User: A leucine on one strand of Elongation factor 1-beta, from Halobacteria, sits at the centre of the site this nanobody is modelled against.

The target sequence is: MAITDTDTEQTTTTVTAVLAVRIPDSAGDDLATDAECRLGRIEGVRAVTIDGLRDLEPRFTATLVTVAVTIESGAAVEDLREGLSDAVCVDTVDRLVANG

The starting nanobody is: EVQLQASGGGLVQAGGSLRLSCAASGRTSIILLTAWFRQAPGKEREFVTAILSIGKVMSYTDSVKGRFTISRDNAKNTVYLEMNSLKPEDTAVYYCATAKELLFSLLYSTGLYDYWGQGTQVTVSS

Co-folded model of the target and the binder:
């Protein structure tokens, strides 16, 4: 089907993943809120839910926060993986799985 | 293999204060989250408050906000609950518990927490 943009039946994929996100120690927000904000700016991400924390690793001026996330995206899974992996704030992308 | 020892409970008059301690030993490096729960007679164990290993407070149940303060001393692997302006309805056995992972939907659920202390009795007389 050659339906262009805005067709609601085809526009959102739900993806779960485990991401290591670098949060500056100077950030004033709680870690989940800061991570949600940073991840929400990534191209292809329509919404982010931080489902949980898996790890907290102090680094020099930042904390590496490993989060379990649910992402709503309009992009193909491979494109989303690439966008997440290329984001400056994201150190690692693990267990990225599309859920219908 | 985390061992938790809760202490500091006792009998206090309404309006009084107590400070509870939860000392952790064993593999304390795996602790991500420490919480206090309480269980009044005839009731289910309920969430009171929790703190992350980095010292950030996650939540306070509404009935204790402004009266209770959770804090952490990383050097001693000990979490504290300072309880002020105590009321008879605060009477309960207080338990500390730790989790190695946090699922936010389970923050208030006993099932999230891997290790539990033995509890310490707090009794507030009117």
């Amino acid at each position: 089907m050659a339906i262009t943009d805005t067709d609601t039946e085809q526009t959102t994929t739900t993806v779960t993943a485990v991401l290591a996100v670098r949060i500056p120690d100077s950030a004033g927000d709680d870690l989940a809120t800061d991570a949600e904000c940073r991840l929400g700016r990534i191209e292809g991400v329509r919404a982010v839910t931080i489902d949980g924390l898996r790890d907290l690793e102090p680094r020099f001026t930042a904390t590496l926060v490993t989060v379990a996330v649910t992402i709503e995206s309009g992009a193909a899974v491979e494109d989303l993986r690439e966008g997440l992996s290329d984001a400056v704030c994201v150190d690692t992308v693990d267990r990225l799985v599309a859920n219908g | 293999e985390v061992q938790l020892q809760a202490s500091g409970g006792g009998l206090v008059q309404a309006g009084g204060s107590l400070r509870l301690s939860c000392a952790a030993s064993g593999r304390t490096s795996i602790i991500l989250l420490t919480a206090w729960f309480r269980q009044a007679p005839g009731k289910e164990r309920e969430f009171v408050t929790a703190i992350l290993s980095i010292g950030k407070v996650m939540s306070y149940t509404d009935s204790v906000k402004g009266r209770f303060t959770i804090s952490r001393d990383n050097a001693k692997n000990t979490v504290y609950l300072e309880m002020n302006s105590l009321k008879p309805e605060d009477t309960a056995v207080y338990y500390c518990a730790t989790a190695k992972e946090l699922l936010f939907s389970l923050l208030y659920s006993t099932g999230l927490y891997d290790y539990w202390g033995q509890g310490t009795q707090v009794t507030v007389s009117s």

How do they meet?

Advisor: That leucine, the target's L53, lies against the binder's L32, L52, L102 and F104, numbered sequentially along each chain. CDR3 runs beside the strand, making backbone hydrogen bonds. All structures and binding changes here are computed predictions rather than observations. Each step mutates the template, meaning the best binder so far.

User: Is L32S+I54V a stronger or weaker binder than the starting template?

Advisor: Weaker, by prediction, with no reliable pose. L32 in CDR1 covers the target's L53 and L56, while I54 in CDR2 meets its L31 and L56. Shrinking both probably leaves these leucines underpacked.

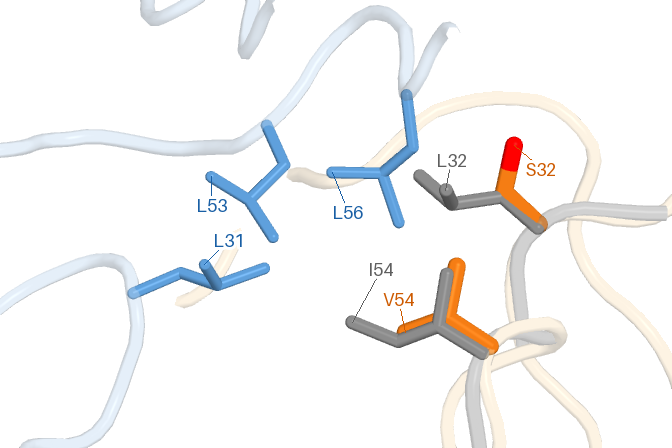
L32S+I54V laid onto the template's pose near target L31, L53 and L56, with old side chains gray, new ones orange and target residues blue. Here and below, any dashes link polar atoms that lie close in one sampled model; some don't hold up in repeat predictions, and the text doesn't count them.

User: How does binding shift, if at all, with F104Y?

Advisor: Predicted binding shifts upward, so Y104 enters the template. Either ring at this CDR3 position rests against the target's A32 and I50 through L53, and the backbone hydrogen bond to its D51 persists. These unchanged contacts don't reveal what the hydroxyl adds.

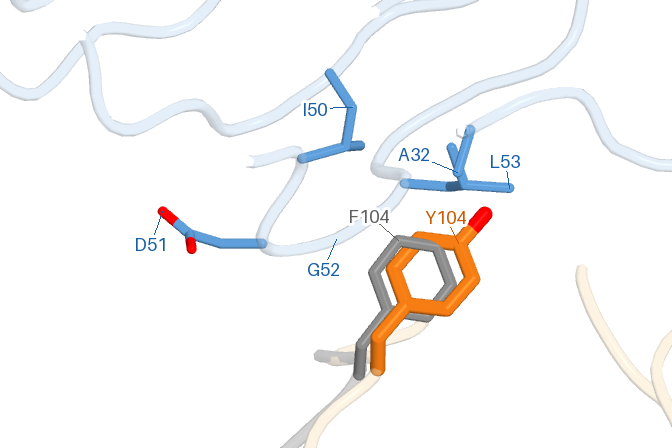
F104Y with target A32, I50, D51, G52 and L53.

User: Does L102M+L103N hurt binding?

Advisor: Yes, badly in the model, which finds no dependable pose. In the template, L102 packs against the target's L53 and pairs with its backbone, while L103 grazes its D51 and G52. Changing both may unsettle CDR3 along the strand.

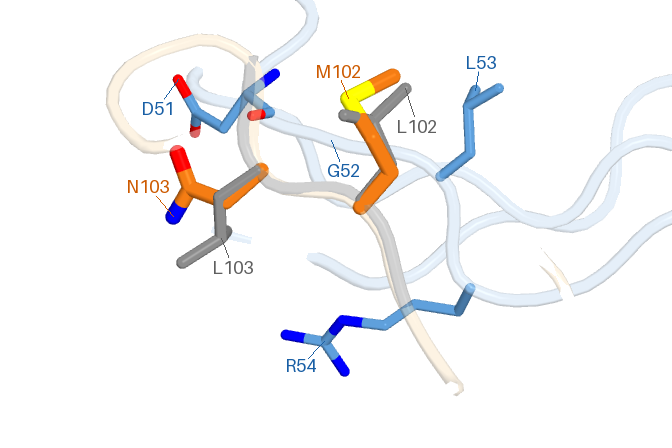
L102M+L103N with target D51, G52, L53 and R54.

User: Does S53M improve binding?

Advisor: No, predicted binding is far worse, and the pose becomes uncertain. This CDR2 serine only brushes the target's L56, so methionine may be disturbing the loop's own shape.

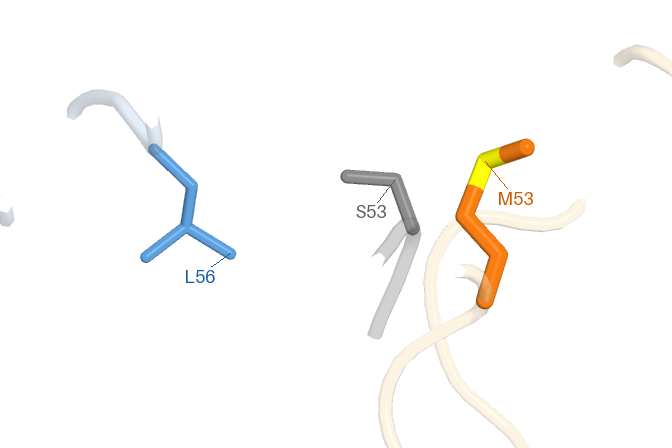
S53M with target L56.

User: If L32W were made, would binding suffer?

Advisor: Yes, it is expected to suffer greatly, with no convincing pose. The template's L32 nestles against the target's L53, D55 and L56, where tryptophan is plausibly too bulky.

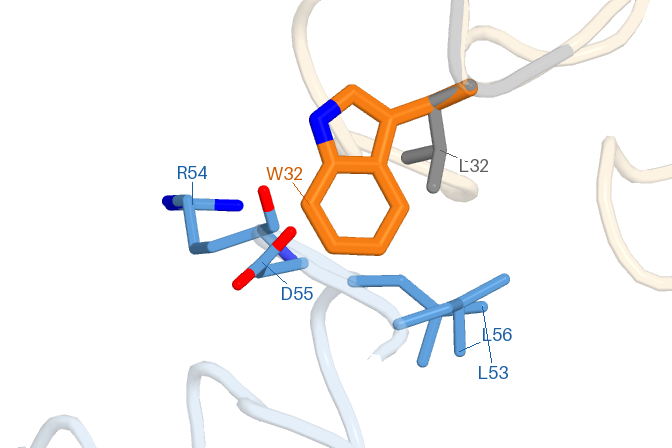
L32W laid onto the template's pose near target L53, R54, D55 and L56.

User: Explain what L102M+L106E does to binding.

Advisor: It impairs predicted binding. M102 keeps leucine's packing and backbone bond with the target's L53, and the binder's L32 gains contact with target R54. Position 106 in CDR3 has no lasting target contact either way. Added negative charge may suit this acidic target poorly, though the pair's effects can't be separated.

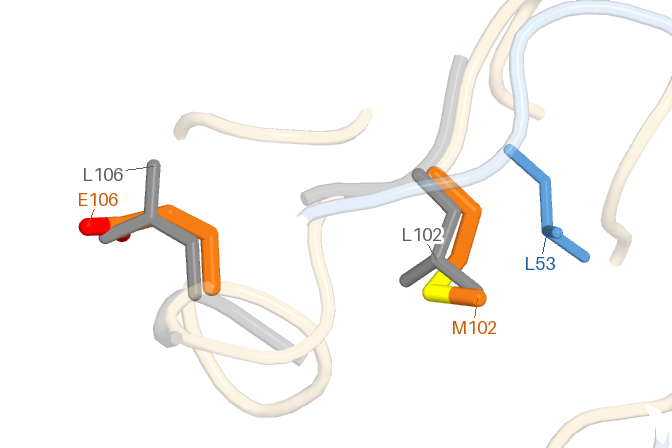
L102M+L106E with target L53.

User: Is K100D+L102M stronger or weaker than the template?

Advisor: Weaker, as modelled. M102 again preserves the contacts with target L53. Lysine and aspartate at CDR3 position 100 both just skim the target's R54, so the opposite charge brings no salt bridge. The contacts leave the loss unexplained.

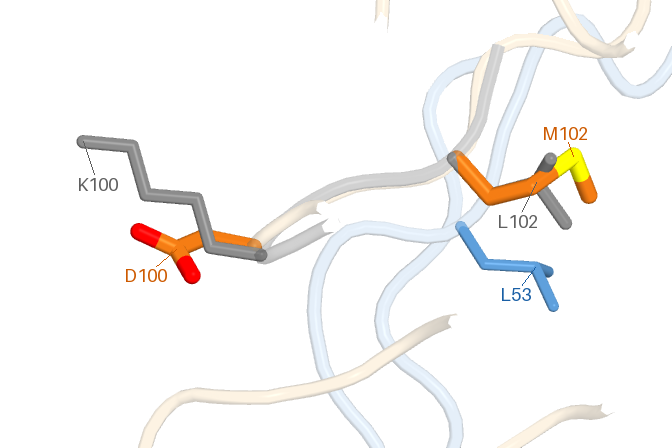
K100D+L102M with target L53.

User: Which way does binding move with L102M+S105D?

Advisor: Downward, in the prediction. M102 holds the target's L53 and the binder's L32 picks up target R54, while CDR3 position 105 makes no steady contact before or after. Once more, an added acidic side chain is a possible cause.

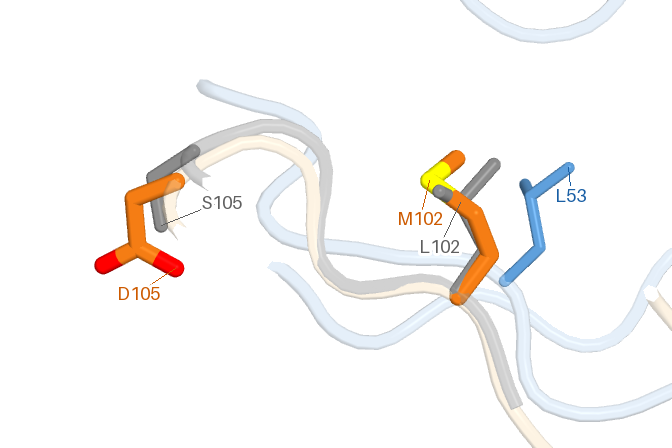
L102M+S105D with target L53.

User: Does L102M+Y108G hurt?

Advisor: Yes, computed binding falls sharply, leaving no trustworthy pose. Y108 has no stable target contact, but its ring may brace CDR3, which glycine would loosen. That is the likelier culprit, since M102 can retain leucine's contacts in other pairings.

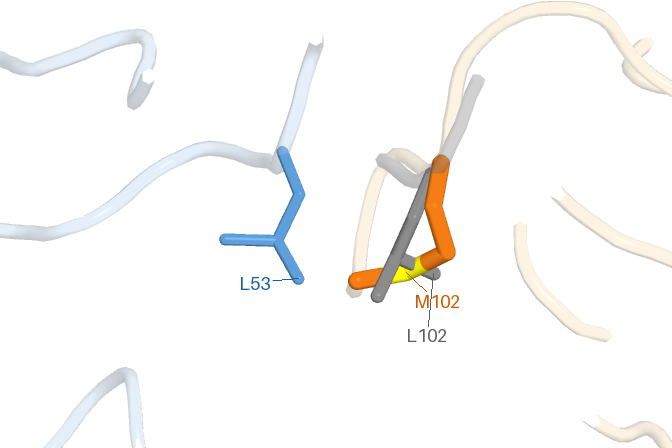
The L102M mutation of this pair, with target L53.

User: Does L33I+L102M improve binding?

Advisor: Yes, the prediction improves, and both mutations join the template. M102 reproduces leucine's packing and backbone bond with target L53, and neither side chain at CDR1 position 33 steadily touches the target. Isoleucine might support the loops from within, but the contacts don't explain the gain or assign it to either mutation.

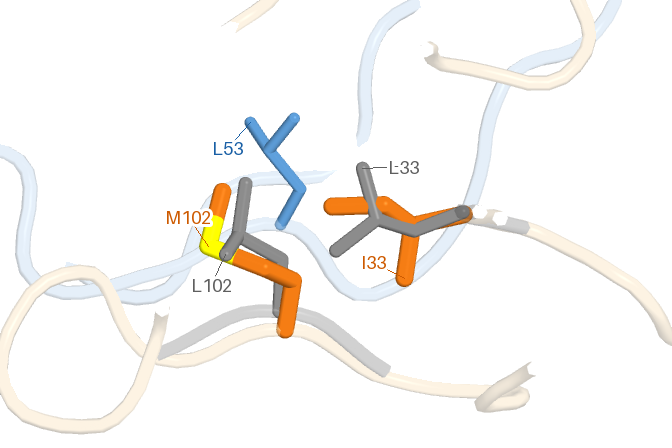
L33I+L102M with target L53.

User: Would binding suffer with I54F+E101M?

Advisor: Yes, severely by prediction, with no settled pose. E101 in CDR3 lies against the target's R54 and forms a salt bridge that neutral methionine cannot make. Phenylalanine may also crowd the target's L56, which the binder's I54 contacts. Either could account for the drop.

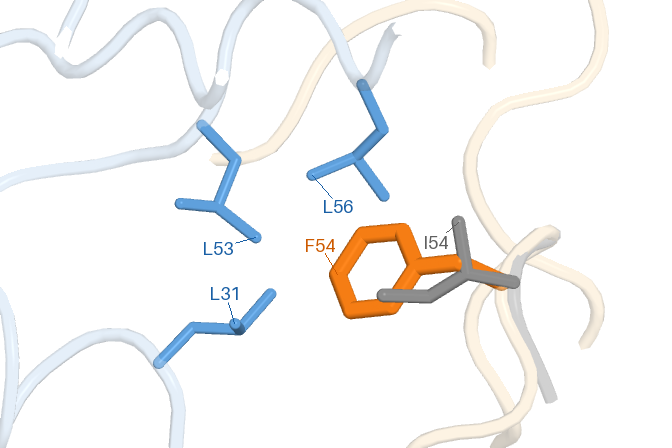
The I54F mutation of this pair, laid onto the template's pose near target L31, L53 and L56.

User: What does S53A do to binding?

Advisor: It greatly impairs modelled binding. Only a faint touch on the target's L56 disappears, which hardly explains so much. Since both alanine and methionine fare poorly, the serine hydroxyl may help hold CDR2 in shape.

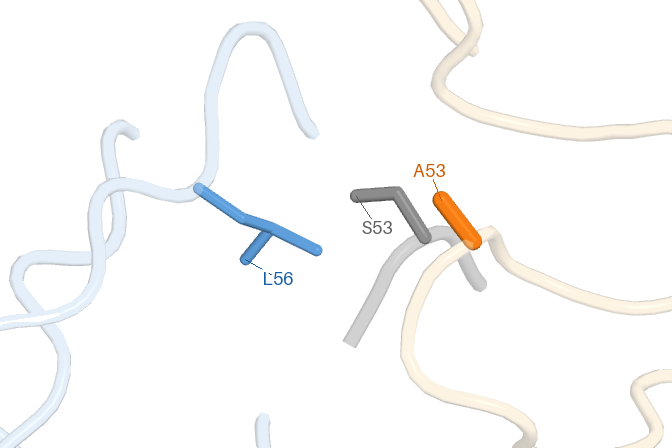
S53A with target L56.

User: Is I54M stronger or weaker than the template?

Advisor: Much weaker, the model predicts. Methionine still lies against the target's L56, so no lost contact explains it. Isoleucine's stiffer, branched shape may position CDR2 better.

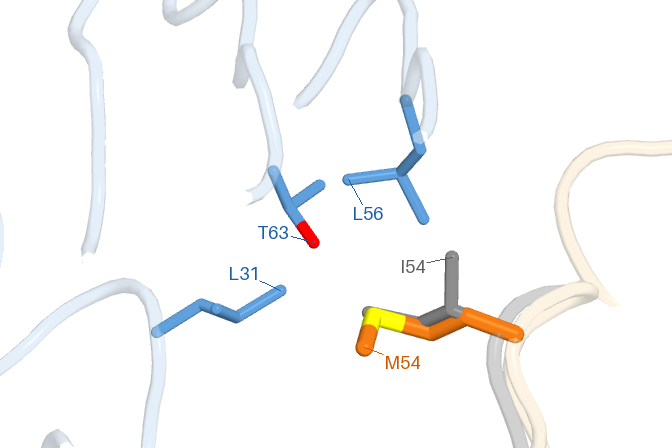
I54M with target L31, L56 and T63.

User: How does binding shift with L52F+E101T?

Advisor: It is predicted to shift far downward, with no credible pose. L52 in CDR2 fits against the target's L53 and L56, where a ring may be too large. Threonine also gives up E101's salt bridge to target R54, so the cause remains ambiguous.

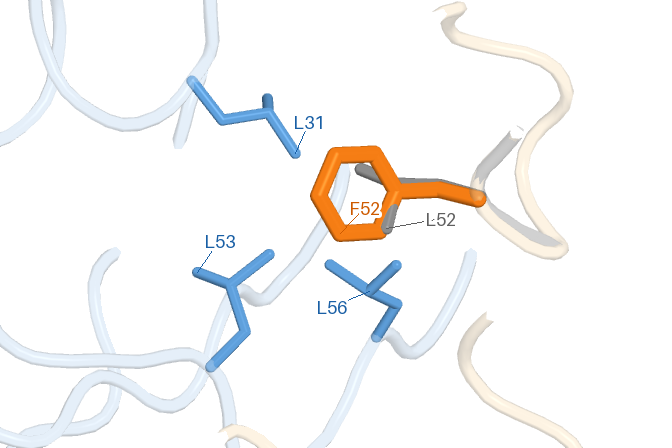
The L52F mutation of this pair, laid onto the template's pose near target L31, L53 and L56.

User: Does Y104R hurt binding?

Advisor: Yes, heavily in the prediction, and the pose is no longer dependable. Tyrosine covers the target's A32, I50, G52 and L53, with a backbone bond to D51. This largely nonpolar patch appears to prefer a flat ring to a flexible, charged chain, despite the acidic residues nearby.

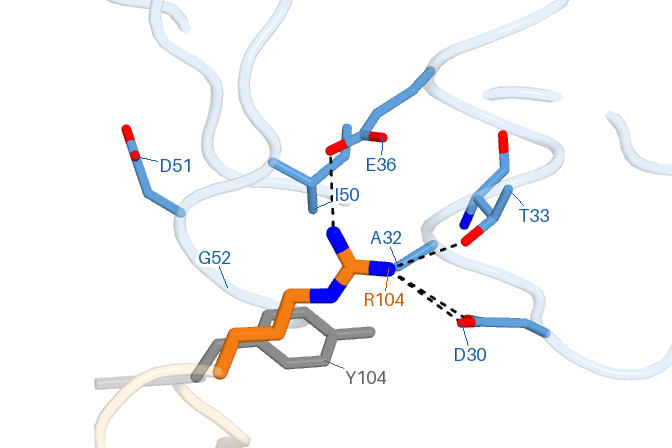
Y104R with target D30, A32, T33, E36, I50, D51 and G52.

User: Does L103N+T110V improve binding?

Advisor: Yes, computed binding improves, and the template takes both. Where L103 only grazes the target's D51 and G52, N103 hydrogen-bonds to its R54, and M102's backbone gains a bond to that arginine too. CDR3 position 110 remains without steady target contact.

The new bonds are a plausible cause, but N103 and M102 fare badly together in the earlier variant lacking I33 and V110, so context seems to matter.

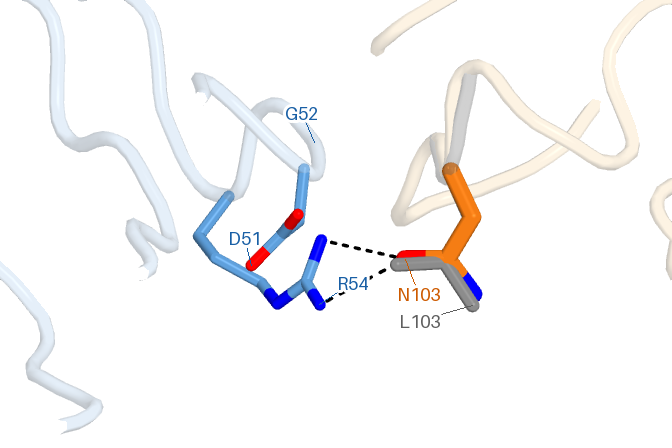
The L103N mutation of this pair, with target D51, G52 and R54.

User: If L52D+Y104F were made, would binding suffer?

Advisor: Yes, a large loss is predicted, without a reliable pose. Aspartate replaces the leucine facing the target's L53 and L56, and burying charge there is probably costly. F104 reverses an earlier gain, but it packs along the strand in the starting design, so L52D is the stronger suspect.

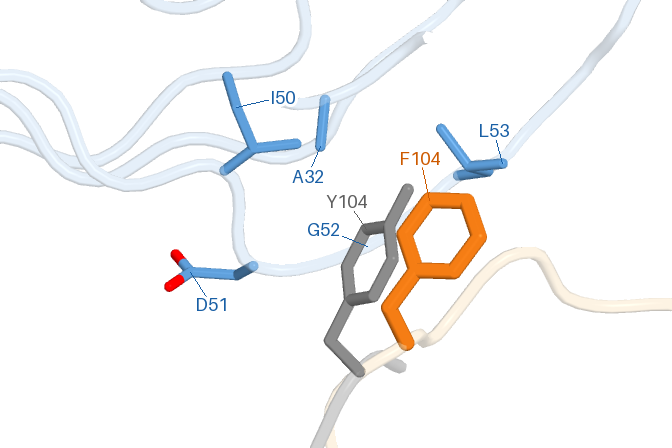
The Y104F mutation of this pair, laid onto the template's pose near target A32, I50, D51, G52 and L53.

User: Explain the effect of L52S+Y104P.

Advisor: It strongly impairs predicted binding, and no clear pose emerges. Serine is small and polar where L52 covers the target's L53 and L56. Proline removes the aromatic ring and lacks a backbone NH, likely disrupting the pairing with target D51. Both may contribute.

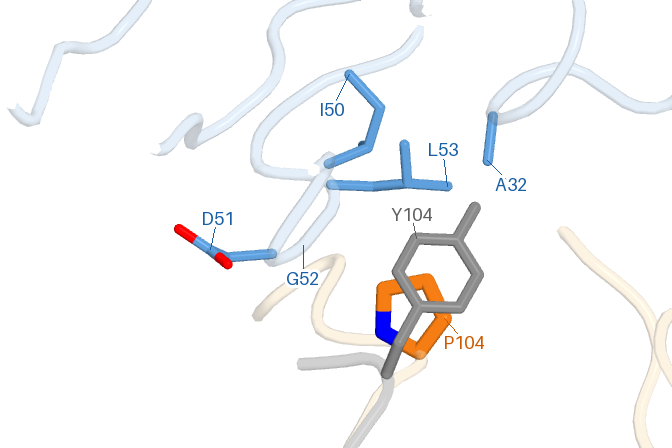
The Y104P mutation of this pair, laid onto the template's pose near target A32, I50, D51, G52 and L53.

User: Which design comes out best overall?

Advisor: The one carrying L33I+L102M+L103N+F104Y+T110V. Its predicted binding is far better than the start's, with moderate confidence in the interface.

Its sequence is: EVQLQASGGGLVQAGGSLRLSCAASGRTSIILITAWFRQAPGKEREFVTAILSIGKVMSYTDSVKGRFTISRDNAKNTVYLEMNSLKPEDTAVYYCATAKEMNYSLLYSVGLYDYWGQGTQVTVSS

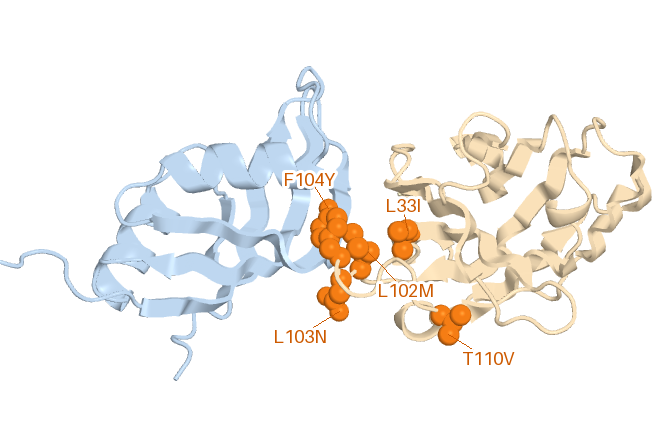
The final complex, with the target pale blue, the binder pale orange and side chains that differ from the start as orange spheres.

User: What does this target want from a binder?

Advisor: The predictions favor a CDR3 that pairs with the target's strand, through backbone bonds from binder position 102 to L53 and from 104 to D51. Position 104 does best with an aromatic ring, tyrosine ahead of phenylalanine, over the target's A32, I50, G52 and L53. Position 102 accommodates leucine or methionine.

The target's L53 and L56 appear to want medium-sized aliphatic partners, supplied by the binder's L32, L52 and I54, with S53 retained in CDR2. The target's R54 is served by polar groups: the binder's E101 salt bridge and hydrogen bonds from N103 and the M102 backbone. I33 and V110 accompany gains without any evident contact.

The predictions argue against tryptophan at binder position 32, methionine at 54, replacing S53, and arginine at 104. Less certainly, because these come from paired mutations, they disfavor shrinking the aliphatic cluster, putting a ring or polar side chain at 52, losing E101 or Y108, proline at 104, and acidic residues at 100, 105 or 106.